# Reading an antibody interface, mutant by mutant

The target was a calcium-binding protein from an unclassified Mesorhizobium, possibly a single domain of it: MVARTFSFNSTLKAGNVAKITNFNVAEDKIQLDHTVFTGLQPGALPAGEFHIGKGAHDSTDHIIYYSSTGALSFDIDGTGSSHQVQFATLAPHLSHTASSFVVA

The starting binder was an antibody Fv: VH: QVQLVQSGAEVKKPGASVKVSCKASGYTFTKSDIHWVRQAPGQGLEWMGETFHETGTTTYNEKFKGKATMTRDTSTSTAYMELSSLRSEDTAVYYCTIQPYDKLYPAYWGQGTLVTVSS VL: DIVMTQTPLSLSVTPGQPASISCRSSQSLFYYDVGDLLEWYLQKPGQSPKLLIYKASNRASGVPDRFSGSGSGTDFTLKISRVEAEDVGVYYCFQNRSRSSTFGQGTKLEIK

Computed backbone of the complex, before any changes:
């Protein structure tokens, strides 16, 4: 059993979506480059910046996991006017919390 | 066999509240997302909101924020939708519908509950 | 919100003839590795809606094969190869892609 870090440091564009079918919520981490995921502060992702749902439920939700699809998206302004951008597809129905994420 | 049985028709006066129930059977209630849909007389379907099974939280259509409150009781496998400060424009059939754990869409529908708001 | 636009809003069809209903979304309904989150429902007179098609092109269980869905991204089509009297009702497209789900306006199908 080997803990892995999946780093996201590429431009958030259509077609730059990683597929991670074997993510282990207990062992693995997703590392978000703060120069790509603008507005996130380096360090642990605060619980208030992570949301399970189809989109942000308030202005502070920035990392969105759509459980039924496995889609993982970034939303720069939460419920603001900017659309969220899918950056990964994980397995559906993972029991994610903000602790799965680290900002570097 | 999945079944959704909604509470009976209601007649209310303007300013009152109504709470529609939706009892599920034949399915694991705690693993389903619950949607509510409105249909005013002679009109189309209008999505009102959904409660996610993972979090128990609800995303509302902005039109119904402050108007509708969606809750559930997992011990009785029953979802609820409450409308406050009723007006005549709230006269409609209200549907509950369930999105099962393994589906990306509402698959099972209740029979609908007519709420009539009249003076 | 994603706006769903159906055309036509009503249809009058001779039994045995084909019918086609278009649905356009204001944003793509696609998720990478998942597909298009577009459903079609039929509401027959006096009944609750029933699922016909899921993920744009997959028939739901028990739906006759004269019903087919196609399209991707923002443009979707429901086709009935040979309309029967029991197909009367209102057809809705539905998206479950975004924060708020939305229905199209509906297309009423009648028999000529």
């Amino acid at each position: 059993m080997v803990a892995r870090t999946f780093s996201f440091n590429s431009t958030l564009k259509a077609g730059n979506v990683a597929k991670i079918t074997n993510f282990n919520v207990a062992e693995d981490k997703i590392q978000l480059d703060h120069t790509v995921f603008t507005g996130l502060q380096p360090g642990a992702l605060p619980a208030g910046e992570f949301h399970i749902g189809k989109g942000a439920h308030d202005s502070t939700d920035h990392i969105i996991y759509y459980s039924s699809t496995g889609a993982l998206s970034f939303d720069i302004d939460g419920t603001g006017s900017s659309h969220q951008v899918q950056f990964a597809t994980l397995a559906p129905h993972l029991s994610h919390t903000a602790s799965s994420f680290v900002v570097a | 066999q999945v079944q959704l049985v909604q509470s009976g028709a209601e007649v209310k006066k303007p300013g009152a509240s109504v709470k529609v129930s939706c009892k599920a059977s034949g399915y694991t209630f705690t693993k389903s997302d619950i949607h509510w849909v409105r249909q005013a007389p002679g009109q189309g379907l209008e999505w009102m909101g959904e409660t996610f099974h993972e979090t128990g939280t609800t995303t509302y259509n902005e039109k119904f924020k402050g108007k509708a409150t969606m809750t559930r009781d997992t011990s009785t496998s029953t979802a609820y939708m409450e409308l406050s400060s009723l007006r005549s424009e709230d006269t409609a059939v209200y549907y509950c519908t369930i999105q099962p754990y393994d589906k990306l869409y509402p698959a099972y529908w209740g029979q609908g509950t007519l709420v009539t708001v009249s003076s | 919100d994603i706006v769903m636009t159906q055309t036509p809003l009503s249809l009058s069809v001779t039994p045995g003839q084909p019918a086609s209903i278009s649905c356009r979304s204001s944003q793509s309904l696609f998720y990478y590795d998942v597909g298009d989150l577009l459903e079609w429902y039929l509401q027959k007179p006096g009944q609750s809606p029933k699922l016909l098609i899921y993920k744009a092109s997959n028939r739901a269980s028990g739906v006759p094969d004269r019903f087919s869905g196609s399209g991707s991204g923002t443009d979707f089509t429901l086709k009935i190869s040979r309309v029967e009297a029991e197909d009367v009702g209102v057809y809705y497209c539905f998206q479950n892609r975004s924060r708020s789900s939305t229905f199209g306006q509906g297309t009423k199908l009648e028999i000529k």

The site included a short helix (Ser67 to Thr69), strand residues such as Lys19, Tyr66, Gln86 and Thr89, and loops bearing Val17, Lys54 and His93. Target residues have no prefix, while H: and L: mark the binder's heavy and light chains, each numbered sequentially.

All structures and outcomes here were computed, not measured. Each mutant was built on and compared with the incumbent, the best design so far.

## 1. H:Glu54→His + H:Leu104→Thr + L:Tyr32→Ser

H:Glu54 touched Ile52 and hydrogen-bonded to Ser67, while H:Leu104 rested on Ser68 and Thr69. L:Tyr32 lay against Ala14, Gly15, Val17 and Gln86, its backbone bonding to Gln86 and Thr89.

The change was predicted to hurt binding badly. The binder shifted: histidine met Val85, threonine met Asn16 and serine grazed Ser7. No single mutation could be blamed.

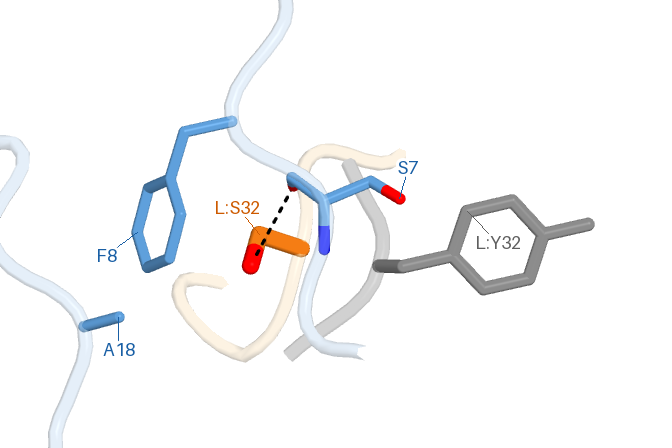
L:Tyr32→Ser near Ser7, Phe8 and Ala18, with the old binder laid onto the new pose (old side chain gray, new orange, target blue). Each close-up shows one of several predicted models, with close polar atoms joined by dashes; the text counts only contacts that most of the models share.

## 2. L:Tyr31→Phe

L:Tyr31 sat against Tyr66, Ala71 and Gln86.

With this mutation, the binder was expected to bind far worse. Phenylalanine traded Gln86 for Thr69, L:Asp33 lost its bond to Thr89, and L:Leu37 and L:Asn96 lost contacts with Tyr66. The ring may have settled differently and disturbed its neighbors.

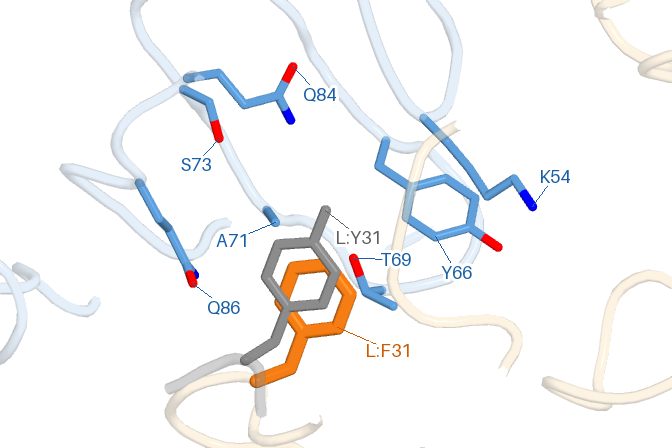
L:Tyr31→Phe with Tyr66, Thr69, Ala71 and Gln86.

## 3. L:Tyr31→Arg + L:Tyr32→Arg + L:Arg99→Leu

The tyrosines covered the surface from Val17 to Tyr66. L:Arg99 touched Gly55 and bonded to Ala56's backbone.

The short version: likely much worse binding. No reliable pose emerged. Replacing adjacent rings with flexible positive charges plausibly spoiled the packing, though the leucine may have contributed.

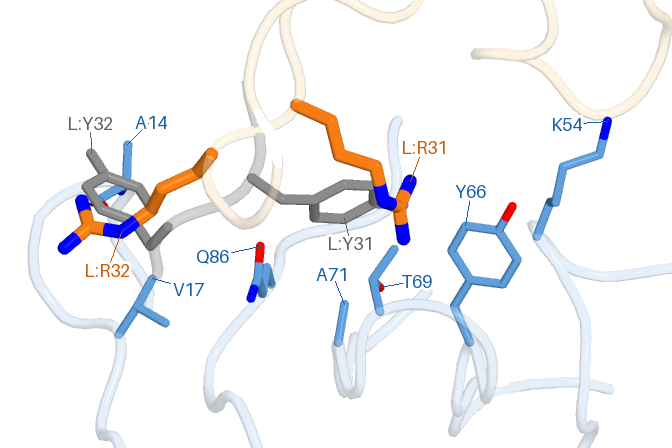
L:Tyr31→Arg and L:Tyr32→Arg with Val17, Tyr66 and Gln86.

## 4. L:Tyr32→Leu

Besides covering Ala14 and Val17, L:Tyr32 hydrogen-bonded to Gly15's backbone.

The predicted effect on affinity was strongly detrimental. The binder could not be placed with confidence, suggesting that this patch needed a broad ring more than mere hydrophobicity.

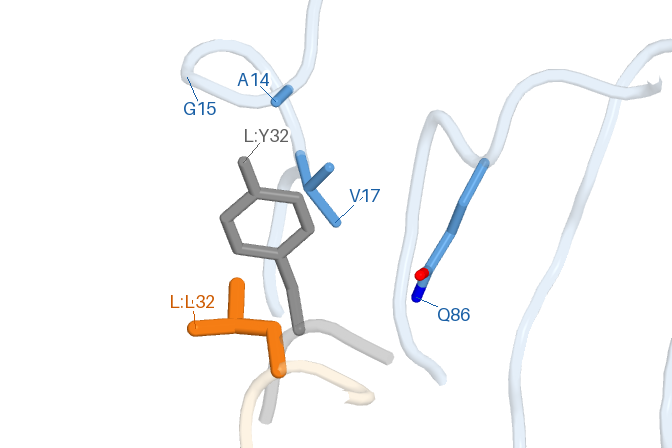
L:Tyr32→Leu with Ala14, Gly15, Val17 and Gln86.

## 5. L:Ser100→Tyr

L:Ser100, in the third light-chain loop, had no consistent target contact.

Judged against the incumbent, this mutant's modelled hold was firmer, and it was carried forward. Tyrosine made no lasting contact either, while H:Phe52 slipped off Gly53 and L:Arg99 off Gly55. The contacts did not explain the gain.

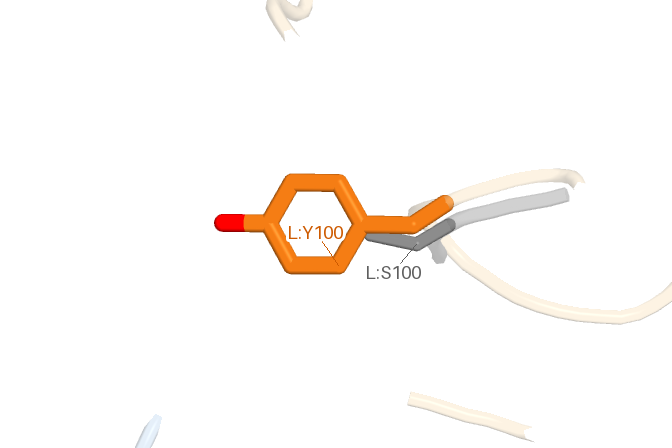
L:Ser100→Tyr, with no target residue close enough to draw.

## 6. L:Arg97→Phe

L:Arg97 only brushed Lys54, Tyr66 and Gln84.

The change was predicted to help binding, and it joined the incumbent. Phenylalanine merely grazed Lys54 and Tyr66, so the benefit may have come from removing a positive charge near Lys54.

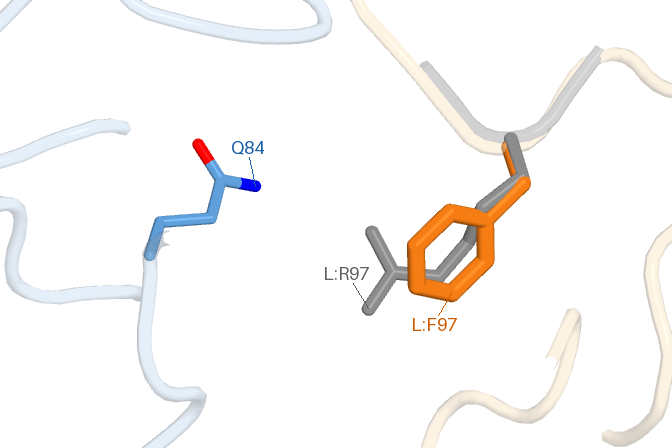
L:Arg97→Phe near Gln84.

## 7. H:Tyr101→Leu

H:Tyr101 leaned on His93 and bonded to it through the backbone.

With leucine here, the binder was expected to bind about equally well, so tyrosine stayed. Both interactions survived, presumably because neither required an aromatic side chain.

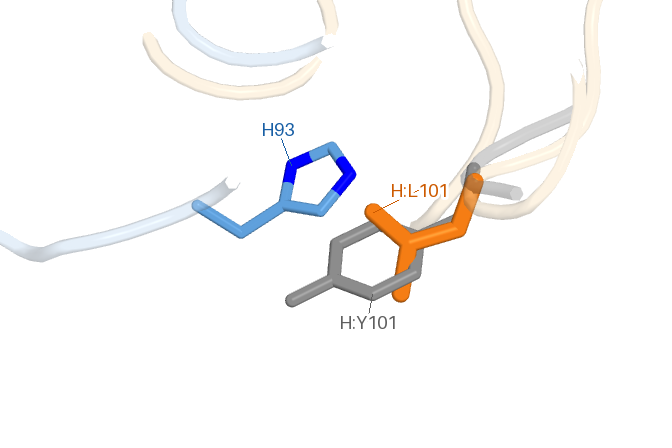
H:Tyr101→Leu beside His93.

## 8. L:Asp33→Phe

L:Asp33 touched Lys19 and hydrogen-bonded to Thr89.

In short, binding was likely unchanged, and aspartate stayed. Phenylalanine lost the bond but lay against Val17, Lys19 and Thr89. Extra packing probably offset the polar loss.

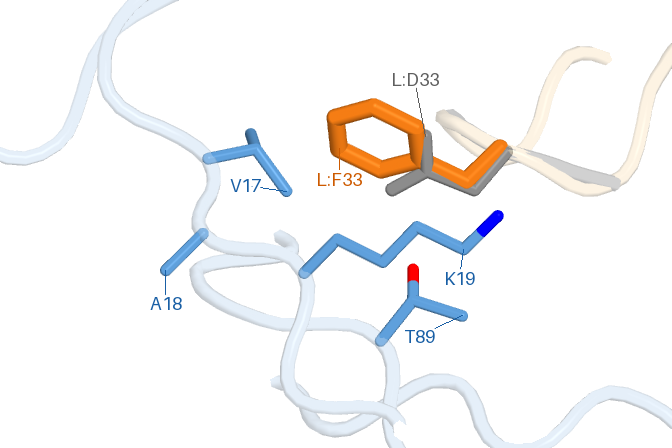
L:Asp33→Phe with Val17, Lys19 and Thr89.

## 9. L:Tyr32→Trp

L:Tyr32 now touched Ala14, Val17 and Gln86, still bonding through its backbone to Gln86 and Thr89.

No real effect on affinity was expected, and tyrosine remained. Tryptophan kept those contacts and reached Gly15. Set beside leucine's result, this supported a preference for a large aromatic face.

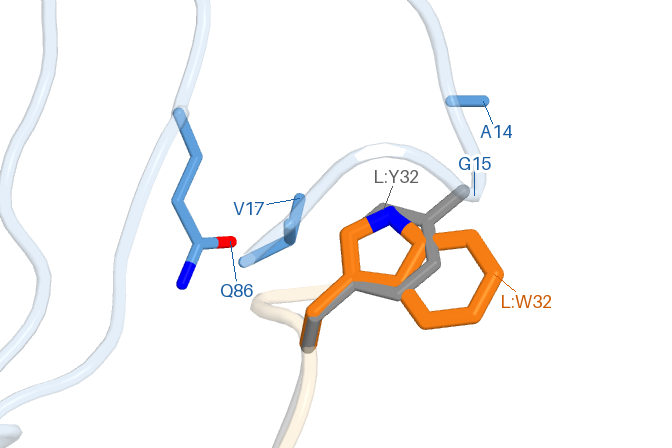
L:Tyr32→Trp with Ala14, Gly15, Val17 and Gln86.

## 10. L:Tyr32→Glu + L:Val34→Thr + L:Asn96→Glu

L:Tyr32 covered the Val17 patch and L:Val34 touched Thr69. L:Asn96 bonded to Lys54 and, through its backbone, Tyr66.

Against the incumbent, the modelled hold was much looser. L:Glu96 gained a salt bridge to Lys54 and L:Thr34 kept Thr69, but L:Glu32, despite retaining its backbone bonds, stopped packing against Ala14 and Gln86. The missing ring was the likeliest cause, though not isolated here.

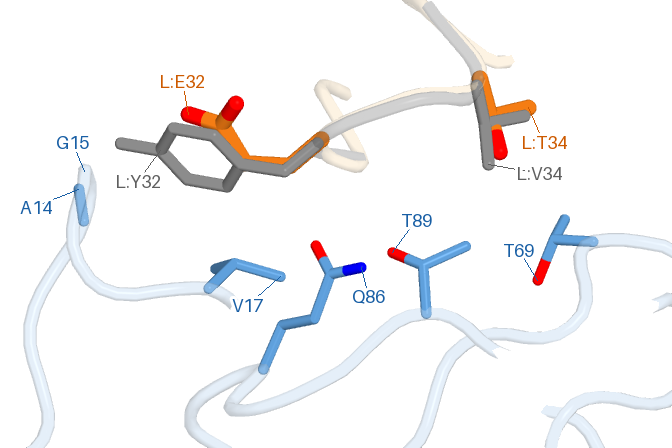
L:Tyr32→Glu and L:Val34→Thr with Val17, Thr69, Gln86 and Thr89.

## 11. L:Asp33→Arg

The aspartate sat beside Lys19, bonded to Thr89.

The change was predicted to hurt binding severely. Arginine touched both residues but lost the bond. Phenylalanine had lost it harmlessly, so the likelier problem was positive charge beside Lys19, without compensating packing against Val17.

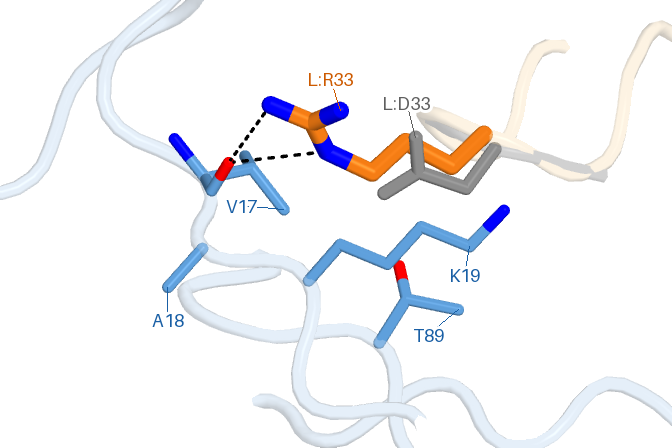
L:Asp33→Arg with Val17, Lys19 and Thr89.

## 12. H:Gln99→Leu + L:Asn96→Tyr + L:Ser101→Gly

H:Gln99 grazed Ser68, while L:Asn96 and L:Ser101 both hydrogen-bonded to Lys54.

With these mutations, the binder was expected to bind far worse. No dependable pose was found. Stripping Lys54 of polar partners was one plausible reason, and crowding by tyrosine another.

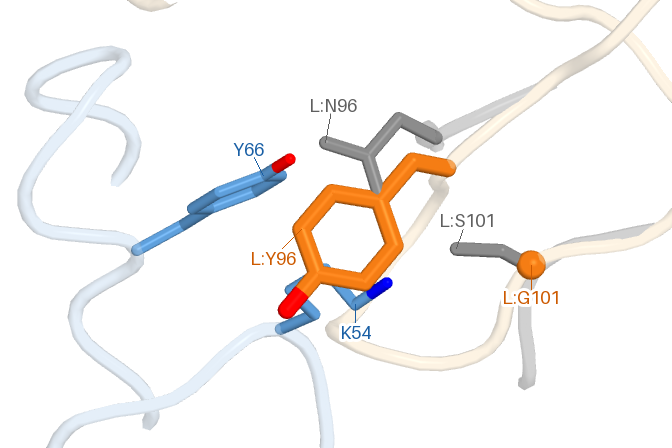
L:Asn96→Tyr and L:Ser101→Gly near Lys54 and Tyr66, with the mutant laid onto the earlier design's pose.

## 13. H:Asp33→Gln + H:Phe52→Ile + L:Arg99→Ser

H:Asp33 brushed Ser68 and H:Phe52 rested on Lys54. L:Arg99 stretched along Gly55, Ala56, His57 and Thr79, bonding to the backbone of Ala56 and His57.

The short version: likely worse binding. Glutamine still brushed Ser68, but isoleucine left Lys54, only skimming Ile52 and Gly53. Serine bonded to the backbone of Gly55 and Ala56 without arginine's packing. Either loss of coverage could have mattered.

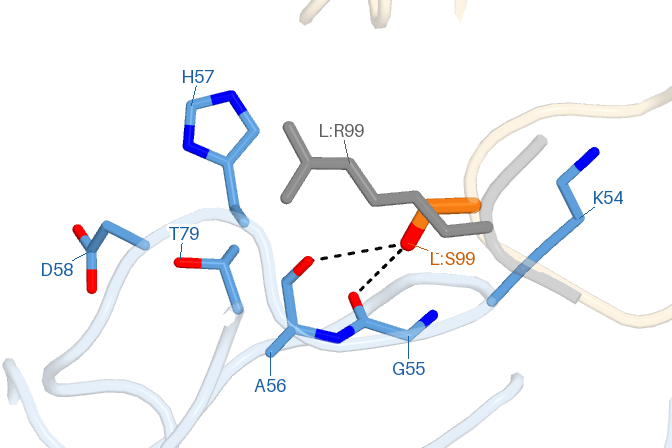
L:Arg99→Ser with Gly55, Ala56, His57 and Thr79.

## 14. L:Tyr31→Phe + L:Tyr32→Arg + L:Ser101→Tyr

L:Tyr31 touched Tyr66 and Ala71, L:Tyr32 covered Val17, and L:Ser101 bonded to Lys54.

The computed effect on affinity was heavily detrimental, with no trustworthy pose. Each mutation was suspect: phenylalanine had fared poorly alone, arginine removed a ring, and tyrosine put bulk beside Lys54.

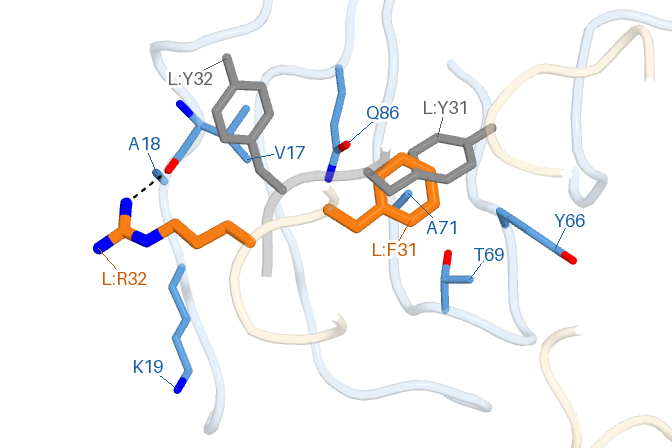
L:Tyr31→Phe and L:Tyr32→Arg with Val17, Tyr66 and Gln86.

## 15. H:His53→Tyr + H:Leu104→Thr + L:Leu37→Met

H:His53 made no regular target contact, H:Leu104 touched Ser68 and Thr69, and L:Leu37 touched Tyr66.

Judged against the incumbent, the predicted hold was firmer, and all three were kept. Tyrosine stayed clear of the target, threonine retained only Thr69, and flexible methionine spanned Tyr66 and Thr69. H:Glu50 gained packing against Lys54, while H:Glu54 packed against Ser67 and bonded to His93. The fit around the helix may have improved, but credit could not be divided. Threonine's presence here also suggested it had not caused mutant 1's collapse alone.

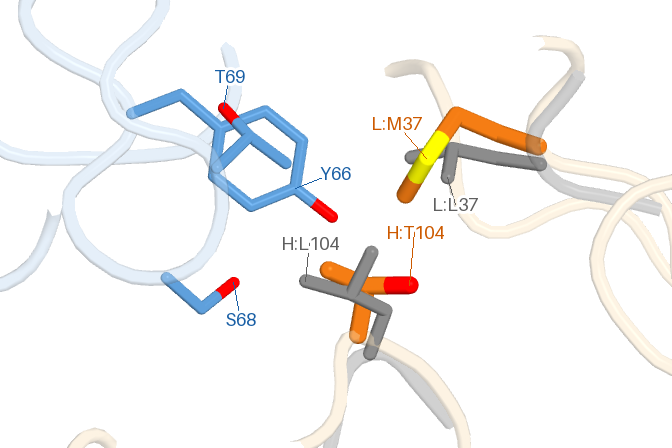
H:Leu104→Thr and L:Leu37→Met with Tyr66, Ser68 and Thr69.

## 16. H:Lys103→Thr

H:Lys103 made only glancing contact with Ser68.

The change was predicted to be neutral for binding and was not adopted. Threonine was equally peripheral, so there was probably little to gain or lose.

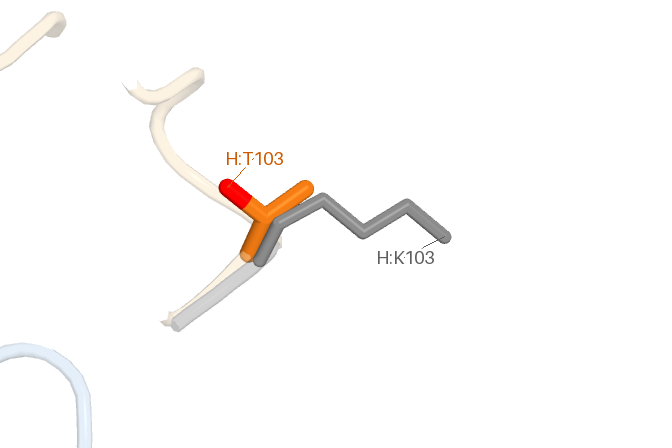
H:Lys103→Thr, with no target residue within drawing range.

## 17. L:Tyr31→Ile

L:Tyr31 now lay against Tyr66, Ala71 and Gln86 and hydrogen-bonded to Gln84.

With isoleucine, the binder was expected to bind about as well, and tyrosine stayed. Isoleucine touched only Tyr66 and Thr69, and H:Glu50 and H:Glu54 lost their new packing. Neither ring nor hydroxyl therefore seemed essential here. The contacts did not explain why phenylalanine had fared so much worse, though it was tested in an earlier background.

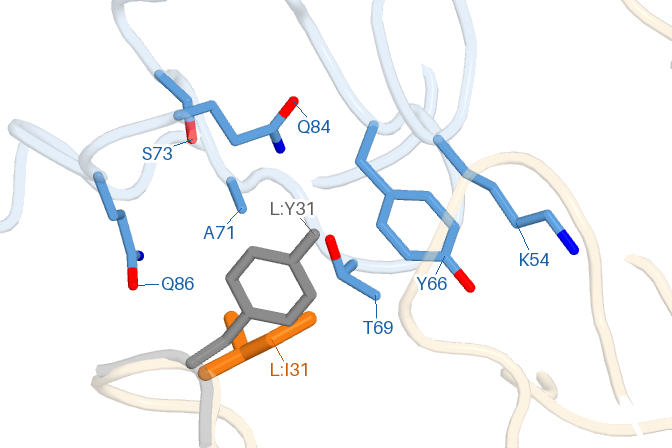
L:Tyr31→Ile with Tyr66, Thr69, Gln84 and Gln86.

## The overall best design

Mutant 15 finished best, with a confidently modelled interface and far better predicted binding than the start. It carried H:His53→Tyr + H:Leu104→Thr + L:Leu37→Met + L:Arg97→Phe + L:Ser100→Tyr.

Its sequence was: VH: QVQLVQSGAEVKKPGASVKVSCKASGYTFTKSDIHWVRQAPGQGLEWMGETFYETGTTTYNEKFKGKATMTRDTSTSTAYMELSSLRSEDTAVYYCTIQPYDKTYPAYWGQGTLVTVSS VL: DIVMTQTPLSLSVTPGQPASISCRSSQSLFYYDVGDMLEWYLQKPGQSPKLLIYKASNRASGVPDRFSGSGSGTDFTLKISRVEAEDVGVYYCFQNFSRYSTFGQGTKLEIK

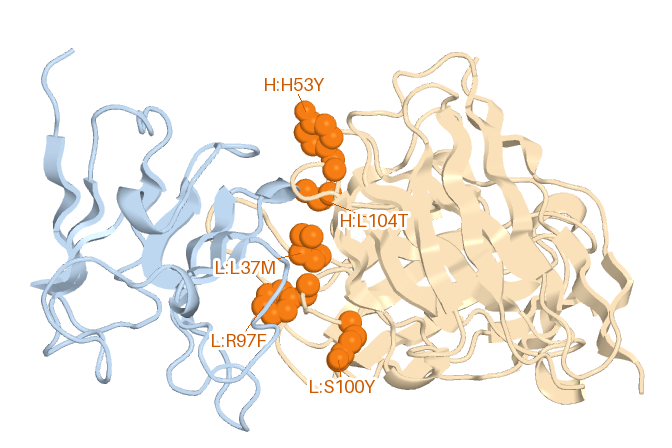
The whole final complex, with the target pale blue, the binder pale orange and the changed side chains as orange spheres.

## What this target wants

The predictions favored a large aromatic, tyrosine or tryptophan, at L:32 over Ala14, Val17 and Gln86. Beside it, L:31 suited tyrosine and tolerated isoleucine against Tyr66, while L:33 accepted aspartate or phenylalanine near Lys19 and Thr89.

The best model surrounded Lys54 with an acid at H:50, a ring at H:52, small polar side chains at L:96 and L:101, and the backbone of L:98. The long L:Arg99 followed the adjoining loop. These were never tested singly, nor were H:Glu54, H:Thr104 and L:Met37 around the helix. L:Phe97 and L:Tyr100 each improved predicted binding with little or no direct contact, while H:101 and H:103 tolerated the substitutions tried.

The predictions argued against non-aromatic residues at L:32, phenylalanine at L:31 and positive charge facing Lys19, and more tentatively against removing the polar partners or packing around Lys54.